# Designing a minibinder for a GrpB-like protein

The target is a GrpB-like predicted nucleotidyltransferase (UPF0157 family) from the Terrabacteria group: MIVPAEVVDYDPRWPSWFAELHARLTPYLVGIPHRIEHVGSTAVPGLAAKPIIDIDIVVPTADLVPAAIARLATAGYRHEGDQGIPGREAFALPPEPLHYHHLYVVVEGNKAWRDHILLRDHLRADAADRERYAKRKRELAHLLTTDRTAYVSGKGALVEELIAKSGGSPTAGGQGRTGA

The starting binder has 76 residues: LVKLFAKKFTKEQIEAMIATLKELHEAVLEMPIQLVGTGAAGYDPDEDDDPEKEQKREAIVESIAFLREVLEEIEK

Folding the sequences together gives this model.
Amino acid sequence: MIVPAEVVDYDPRWPSWFAELHARLTPYLVGIPHRIEHVGSTAVPGLAAKPIIDIDIVVPTADLVPAAIARLATAGYRHEGDQGIPGREAFALPPEPLHYHHLYVVVEGNKAWRDHILLRDHLRADAADRERYAKRKRELAHLLTTDRTAYVSGKGALVEELIAKSGGSPTAGGQGRTGA
Amino acid sequence: LVKLFAKKFTKEQIEAMIATLKELHEAVLEMPIQLVGTGAAGYDPDEDDDPEKEQKREAIVESIAFLREVLEEIEK
Repeated sequence: MIVPAEVVDYDPRWPSWFAELHARLTPYLVGIPHRIEHVGSTAVPGLAAKPIIDIDIVVPTADLVPAAIARLATAGYRHEGDQGIPGREAFALPPEPLHYHHLYVVVEGNKAWRDHILLRDHLRADAADRERYAKRKRELAHLLTTDRTAYVSGKGALVEELIAKSGGSPTAGGQGRTGA
Repeated sequence: LVKLFAKKFTKEQIEAMIATLKELHEAVLEMPIQLVGTGAAGYDPDEDDDPEKEQKREAIVESIAFLREVLEEIEK
């Protein structure tokens, strides 16, 4: 198992790591309307990233969130709350995961869900911005151990720009777009 | 380094190290989240909410995984 400590070149195994995690999560969520989405930088082919699989469990309505939390607890995920980001519930990883990952429960239609999907879909579609984002992460990578606030600050403006660029109509083709 | 640990420590010692790291993992989970974000959103959807806490969690998970490799080596 690779535990992320740095930005690495895109690994073509990341989609299969997501697929394995998806398959392990699915049994715990039987009976709850949901989708499981691969988001974040590892969901973008060719994008250098920390090798962390980011996973959204997307529920159609907020009243389903407590049930999803309870089911994920039986799978060993401790609920960490929304951490001040409405509509995005975070979970602590169990100590021996199959692959290192972040897990969230999000409500379809909420800002947090939209930000995850818009960023992913934009970077999938725009090679120049994908390269800009990779370059910025590599330029700032030395700060991950010395000044993590500066790393986040130096990256955050670009992330906001990328989301804003994609804030128009999503592509009609359905990739990254999920219906309720 | 896996082979060195496998020669130096017993299976029982390695299992005790793993158990202790799992206790540390629980203690890290109980640390308060200190959200680190910039801009209008107050967070970065492509970054750790609390990079310092996450760094601790990453180290613990890596250490447990290493010790599992040591156990496999011992059983050869």

Binder helices 2 and 3 lie against target strand residues R78, E80 and A92 and the loop around P95. The binder's long connecting loop reaches target K50, D115, Y133 and K155. All complexes here are modeled, so structures and binding outcomes are predictions, not measurements. Each variant is compared with the reference, the best design so far.

## 1. H25M

Binder H25, in helix 2, hydrogen-bonds to the target's L93 backbone and rests against P94 and P95. Would you keep H25M or drop it?

Result: Drop it; predicted binding suffers badly, and no reliable complex emerges. Flexible methionine may be a poor substitute for a flat ring against prolines.

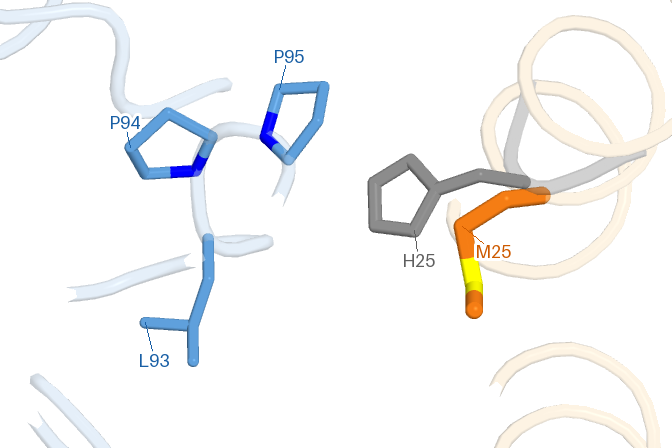
H25M (old side chain gray, new orange) with target L93, P94 and P95 (blue). Each close-up shows one of several predicted models, with close polar atoms joined by dashes; the text follows the consensus of the predictions, so the two can differ.

## 2. E47D

Binder loop residue E47 forms salt bridges with target K50 and K155 and touches Y151. Does E47D do anything to binding?

Result: Yes, it greatly weakens predicted binding, leaving the binder's placement uncertain. Aspartate keeps the charge but may be too short to reach both lysines.

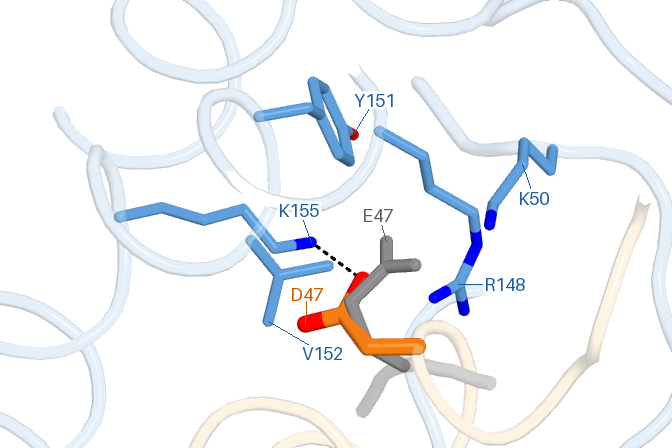
E47D with target K50, Y151 and K155.

## 3. P45Y

Binder loop residue P45 sits against target D115, V159 and I163. Might P45Y make this a weaker binder?

Result: Not weaker, just about equivalent in the prediction. Tyrosine keeps those partners, touches H116 and hydrogen-bonds to D115, but lost packing elsewhere in the binder loop may offset this.

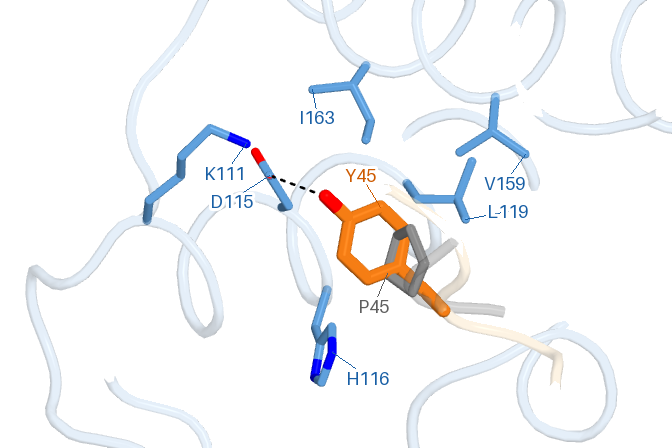
P45Y with target D115, H116, V159 and I163.

## 4. E58Q

Binder E58, in helix 3, touches target P4 and Y100. True or false: E58Q would boost affinity.

Result: False; predicted affinity falls sharply, with no dependable pose. Glutamine is similar in size, which suggests the negative charge matters, though these contacts don't show why.

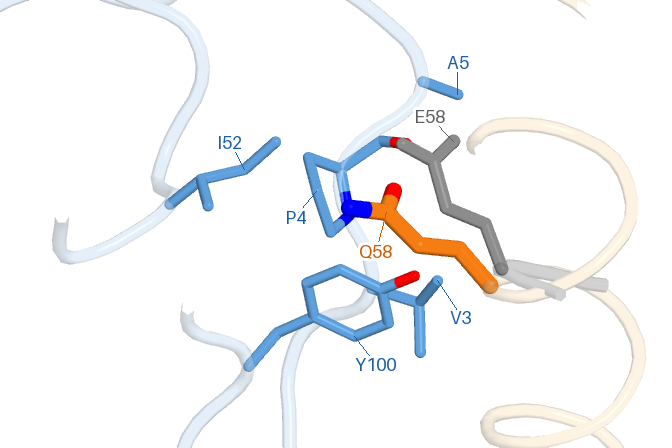
E58Q, overlaid on the earlier pose, with target P4 and Y100.

## 5. E52Y

Binder E52, in helix 3, only grazes target R148. Is E52Y one to keep or drop?

Result: Either way; predicted binding hardly shifts, so the reference stays. Tyrosine finds no lasting partner, suggesting a peripheral position.

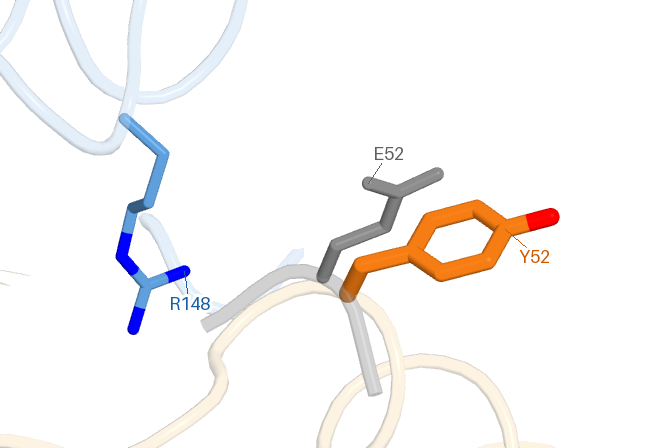
E52Y with target R148.

## 6. G39N

Binder loop residue G39 brushes target E160. Does G39N affect binding at all?

Result: Not really, it's predicted to be neutral. Asparagine makes no consistent target contact and probably adds little.

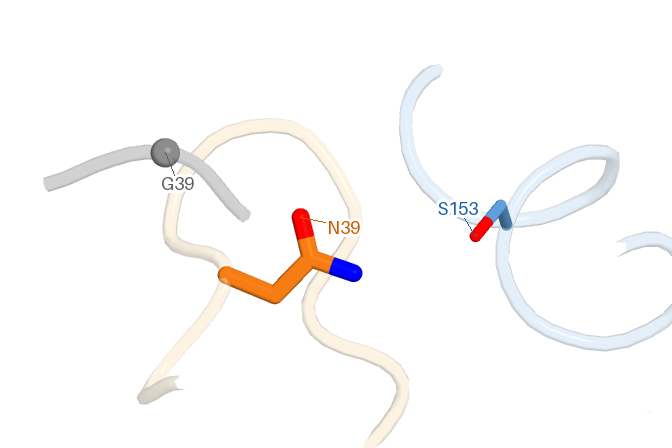
G39N, the old binder overlaid on the new pose, with target S153.

## 7. E30D

Binder E30, in helix 2, just reaches target R78. Could you tell me whether E30D weakens binding?

Result: Not weaker, just comparable as computed. Aspartate forms a salt bridge with R78, perhaps worth little because water competes for both charges.

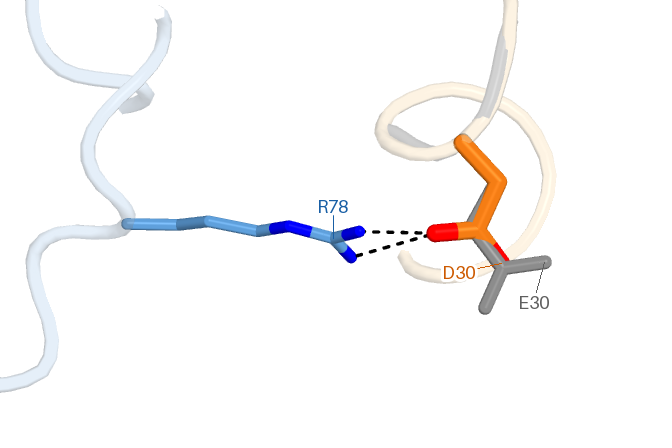
E30D with target R78.

## 8. G42Q

Binder loop residue G42 has no regular partner on the target. True or false: G42Q would raise affinity.

Result: True, predicted affinity goes up, and this variant becomes the reference. Glutamine only skims target S153, while binder Y43 gains packing against target D115 and binder L35 leaves target I85. These contacts don't clearly explain the gain; replacing glycine may steady the loop.

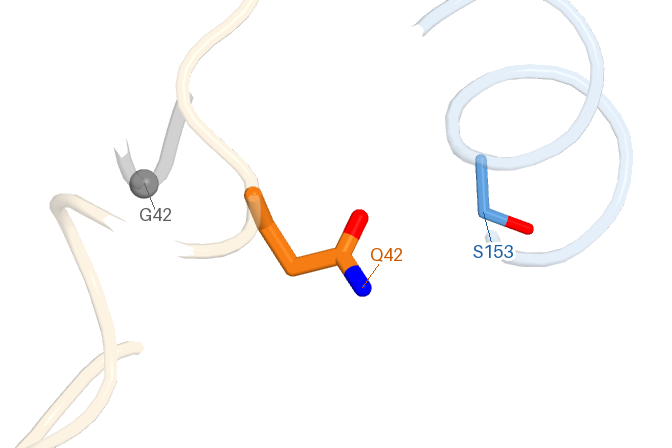
G42Q with target S153.

## 9. H25W

Binder H25 lies against target P94 and P95, hydrogen-bonded to the L93 backbone. Would you keep H25W or drop it?

Result: Either way; modeled binding stays about level, and the reference retains histidine. Tryptophan loses the hydrogen bond but contacts L93 and P95. Given methionine's result, an aromatic ring seems more important than that bond.

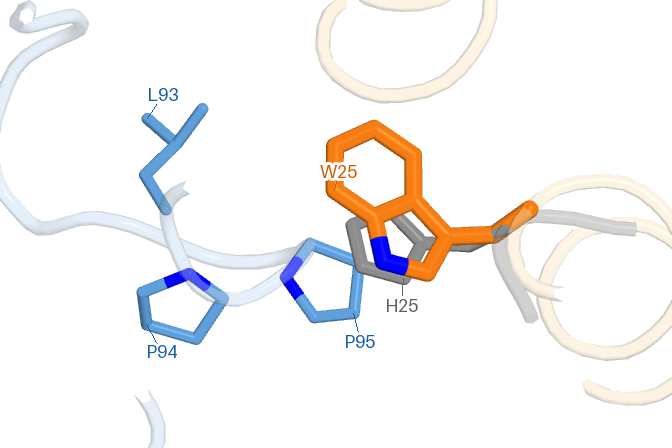
H25W with target L93, P94 and P95.

## 10. P45N

Binder P45 meets target D115 and the nonpolar V159 and I163. Does P45N do anything to binding?

Result: Yes, it severely weakens predicted binding, and no convincing complex forms. Since tyrosine is tolerated, this position probably needs nonpolar surface that small, polar asparagine lacks.

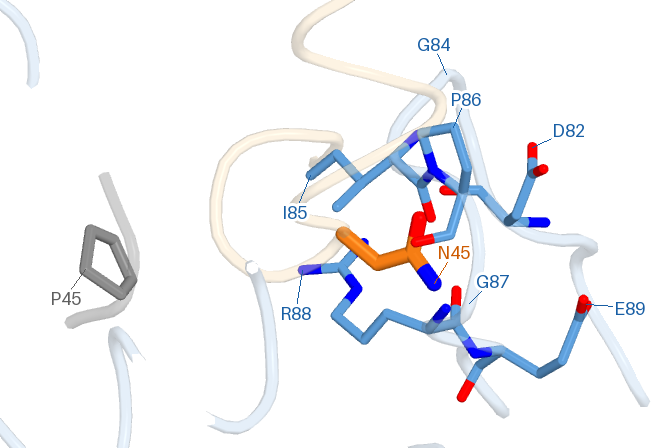
P45N, overlaid on the earlier pose, with target I85, P86 and R88.

## 11. R68L

Binder R68, in helix 3, forms a salt bridge with target E96. I wonder, does R68L make a weaker binder?

Result: Yes, a far weaker one by prediction, without a trustworthy pose. Leucine cannot pair with E96, so a likely anchor is gone.

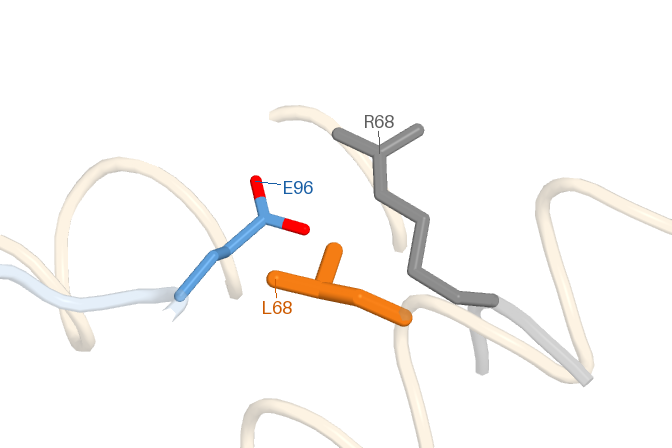
R68L, overlaid on the earlier pose, with target E96.

## 12. E69D

Binder E69, in helix 3, makes no sustained target contact. True or false: E69D would boost affinity.

Result: False; computed affinity stays roughly level. Aspartate grazes target M1, and binder D46 and D48 lose salt bridges at no evident cost.

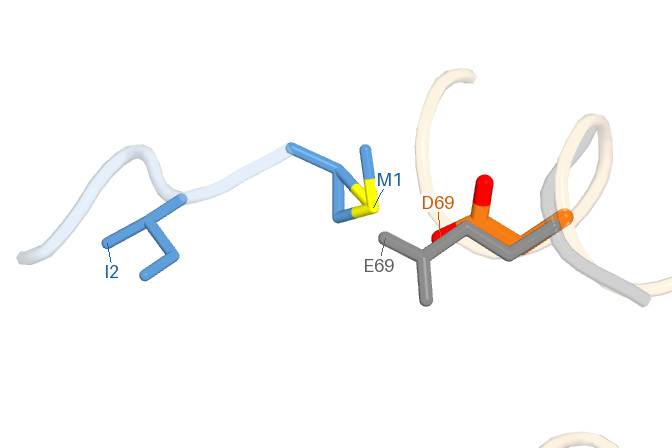
E69D with target M1 and I2.

## 13. L29F

Binder L29, in helix 2, nestles against target R78 and A92. Should L29F be kept or dropped?

Result: Drop it; predicted binding suffers heavily, and the binder cannot be placed reliably. Phenylalanine is probably too bulky for this space.

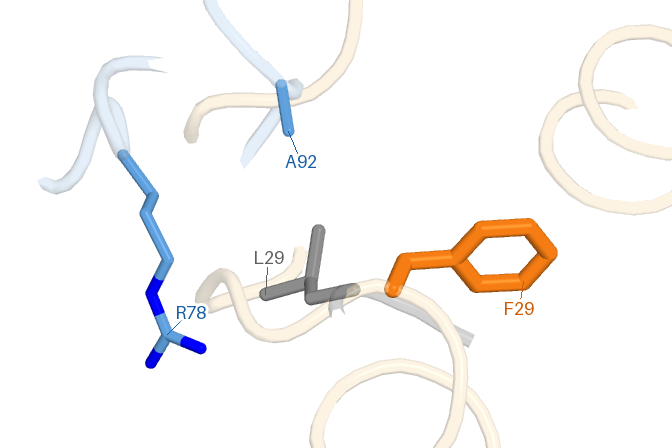
L29F, overlaid on the earlier pose, with target R78 and A92.

## 14. I64A

Binder I64, in helix 3, leans on target E96. Does I64A make any difference?

Result: Yes, expected binding is much weaker, with no settled pose. Alanine may leave a gap against E96 or loosen the binder's own helix packing.

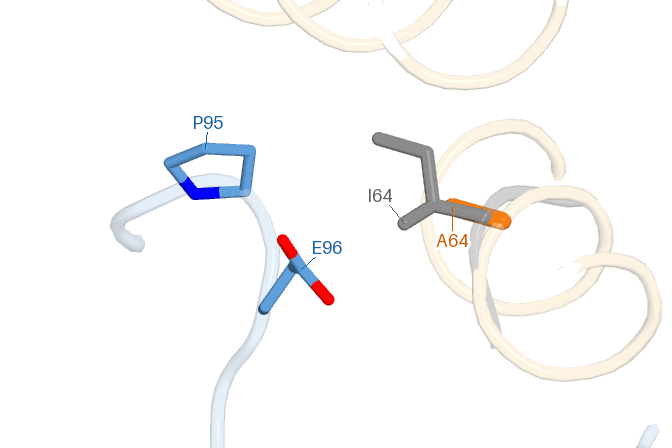
I64A, overlaid on the earlier pose, with target P95 and E96.

## 15. E58D

In the current reference, binder E58 forms a salt bridge with target R148 and meets Y100 through packing and a backbone hydrogen bond. Might E58D weaken binding?

Result: Not weaker, just about equal as modeled. Aspartate keeps both Y100 contacts but loses the bridge. Set beside E58Q, this suggests that charge matters more than length or that particular pairing.

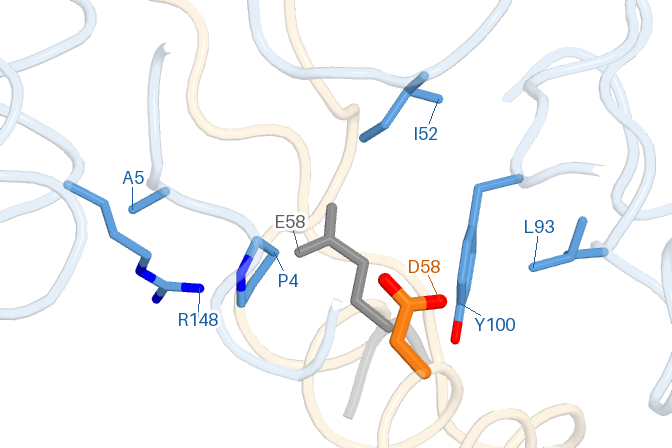
E58D with target P4, Y100 and R148.

## 16. E54K

Binder E54, in helix 3, hydrogen-bonds to target Y100 and H102. True or false: E54K would increase affinity.

Result: False; predicted affinity drops steeply. Lysine still bonds to H102 but loses Y100, and binder D48 loses its own bond to target H102. Reversing the charge probably upsets this polar network.

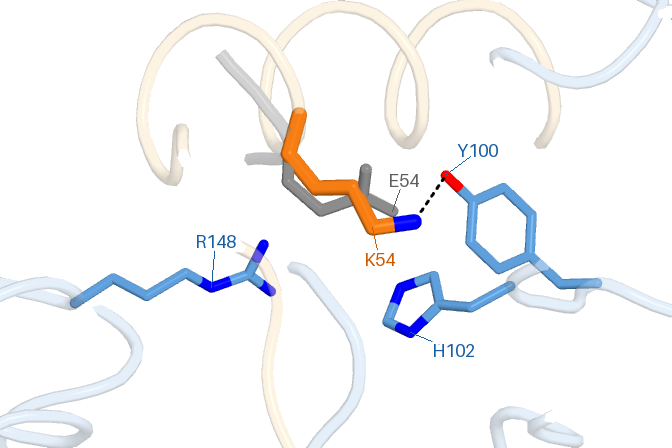
E54K with target Y100, H102 and R148.

## 17. D48S

Binder loop residue D48 forms salt bridges with target K50 and R148 and hydrogen-bonds to H102. Would you keep D48S or drop it?

Result: Keep it; predicted binding improves, making this the reference. Serine only brushes H102, but the loop's contacts shift: binder D44 gains target L119 and a hydrogen bond to Y133, binder Q42 meets target I85, and binder P45 leaves its former partners. Removing one charge from this acidic stretch may let it settle better.

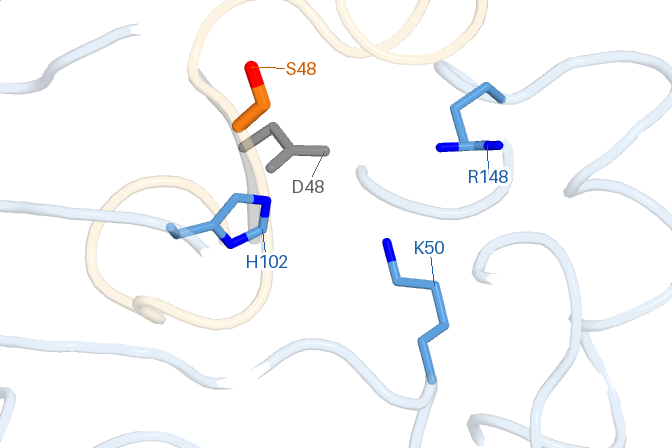
D48S with target K50, H102 and R148.

## What does this target want from a binder?

The best design overall, predicted to bind better than the start, carries G42Q and D48S: LVKLFAKKFTKEQIEAMIATLKELHEAVLEMPIQLVGTGAAQYDPDESDDPEKEQKREAIVESIAFLREVLEEIEK

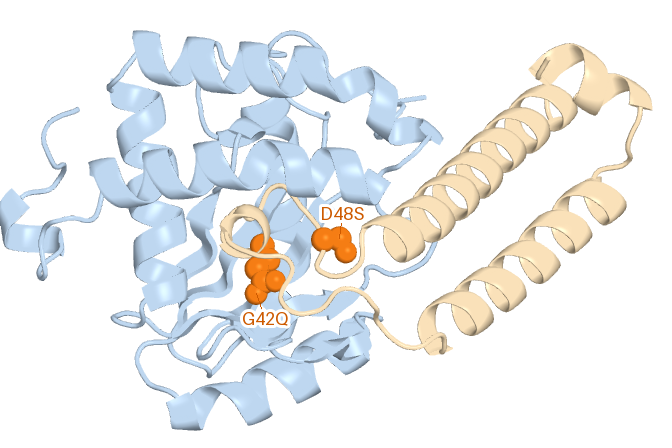
The final complex, target pale blue and binder pale orange, with the G42Q and D48S side chains as orange spheres.

On the binder's helices, the predictions favor an aromatic ring at 25, leucine at 29, isoleucine at 64 and arginine at 68 beside target E96, and acids at 54 and 58. In its loop, they favor glutamate's reach at 47, proline or tyrosine at 45 (compared only before D48S), glutamine at 42 and serine at 48. The changes tried at binder positions 30, 39, 52 and 69 matter little.

They disfavor losing the ring at 25 or 45, adding bulk at 29, shortening 47 or 64, neutralizing 58 or 68, and reversing the charge at 54. Salt bridges need judging individually: those of binder E47 and R68 appear important, while those of D48 appear dispensable.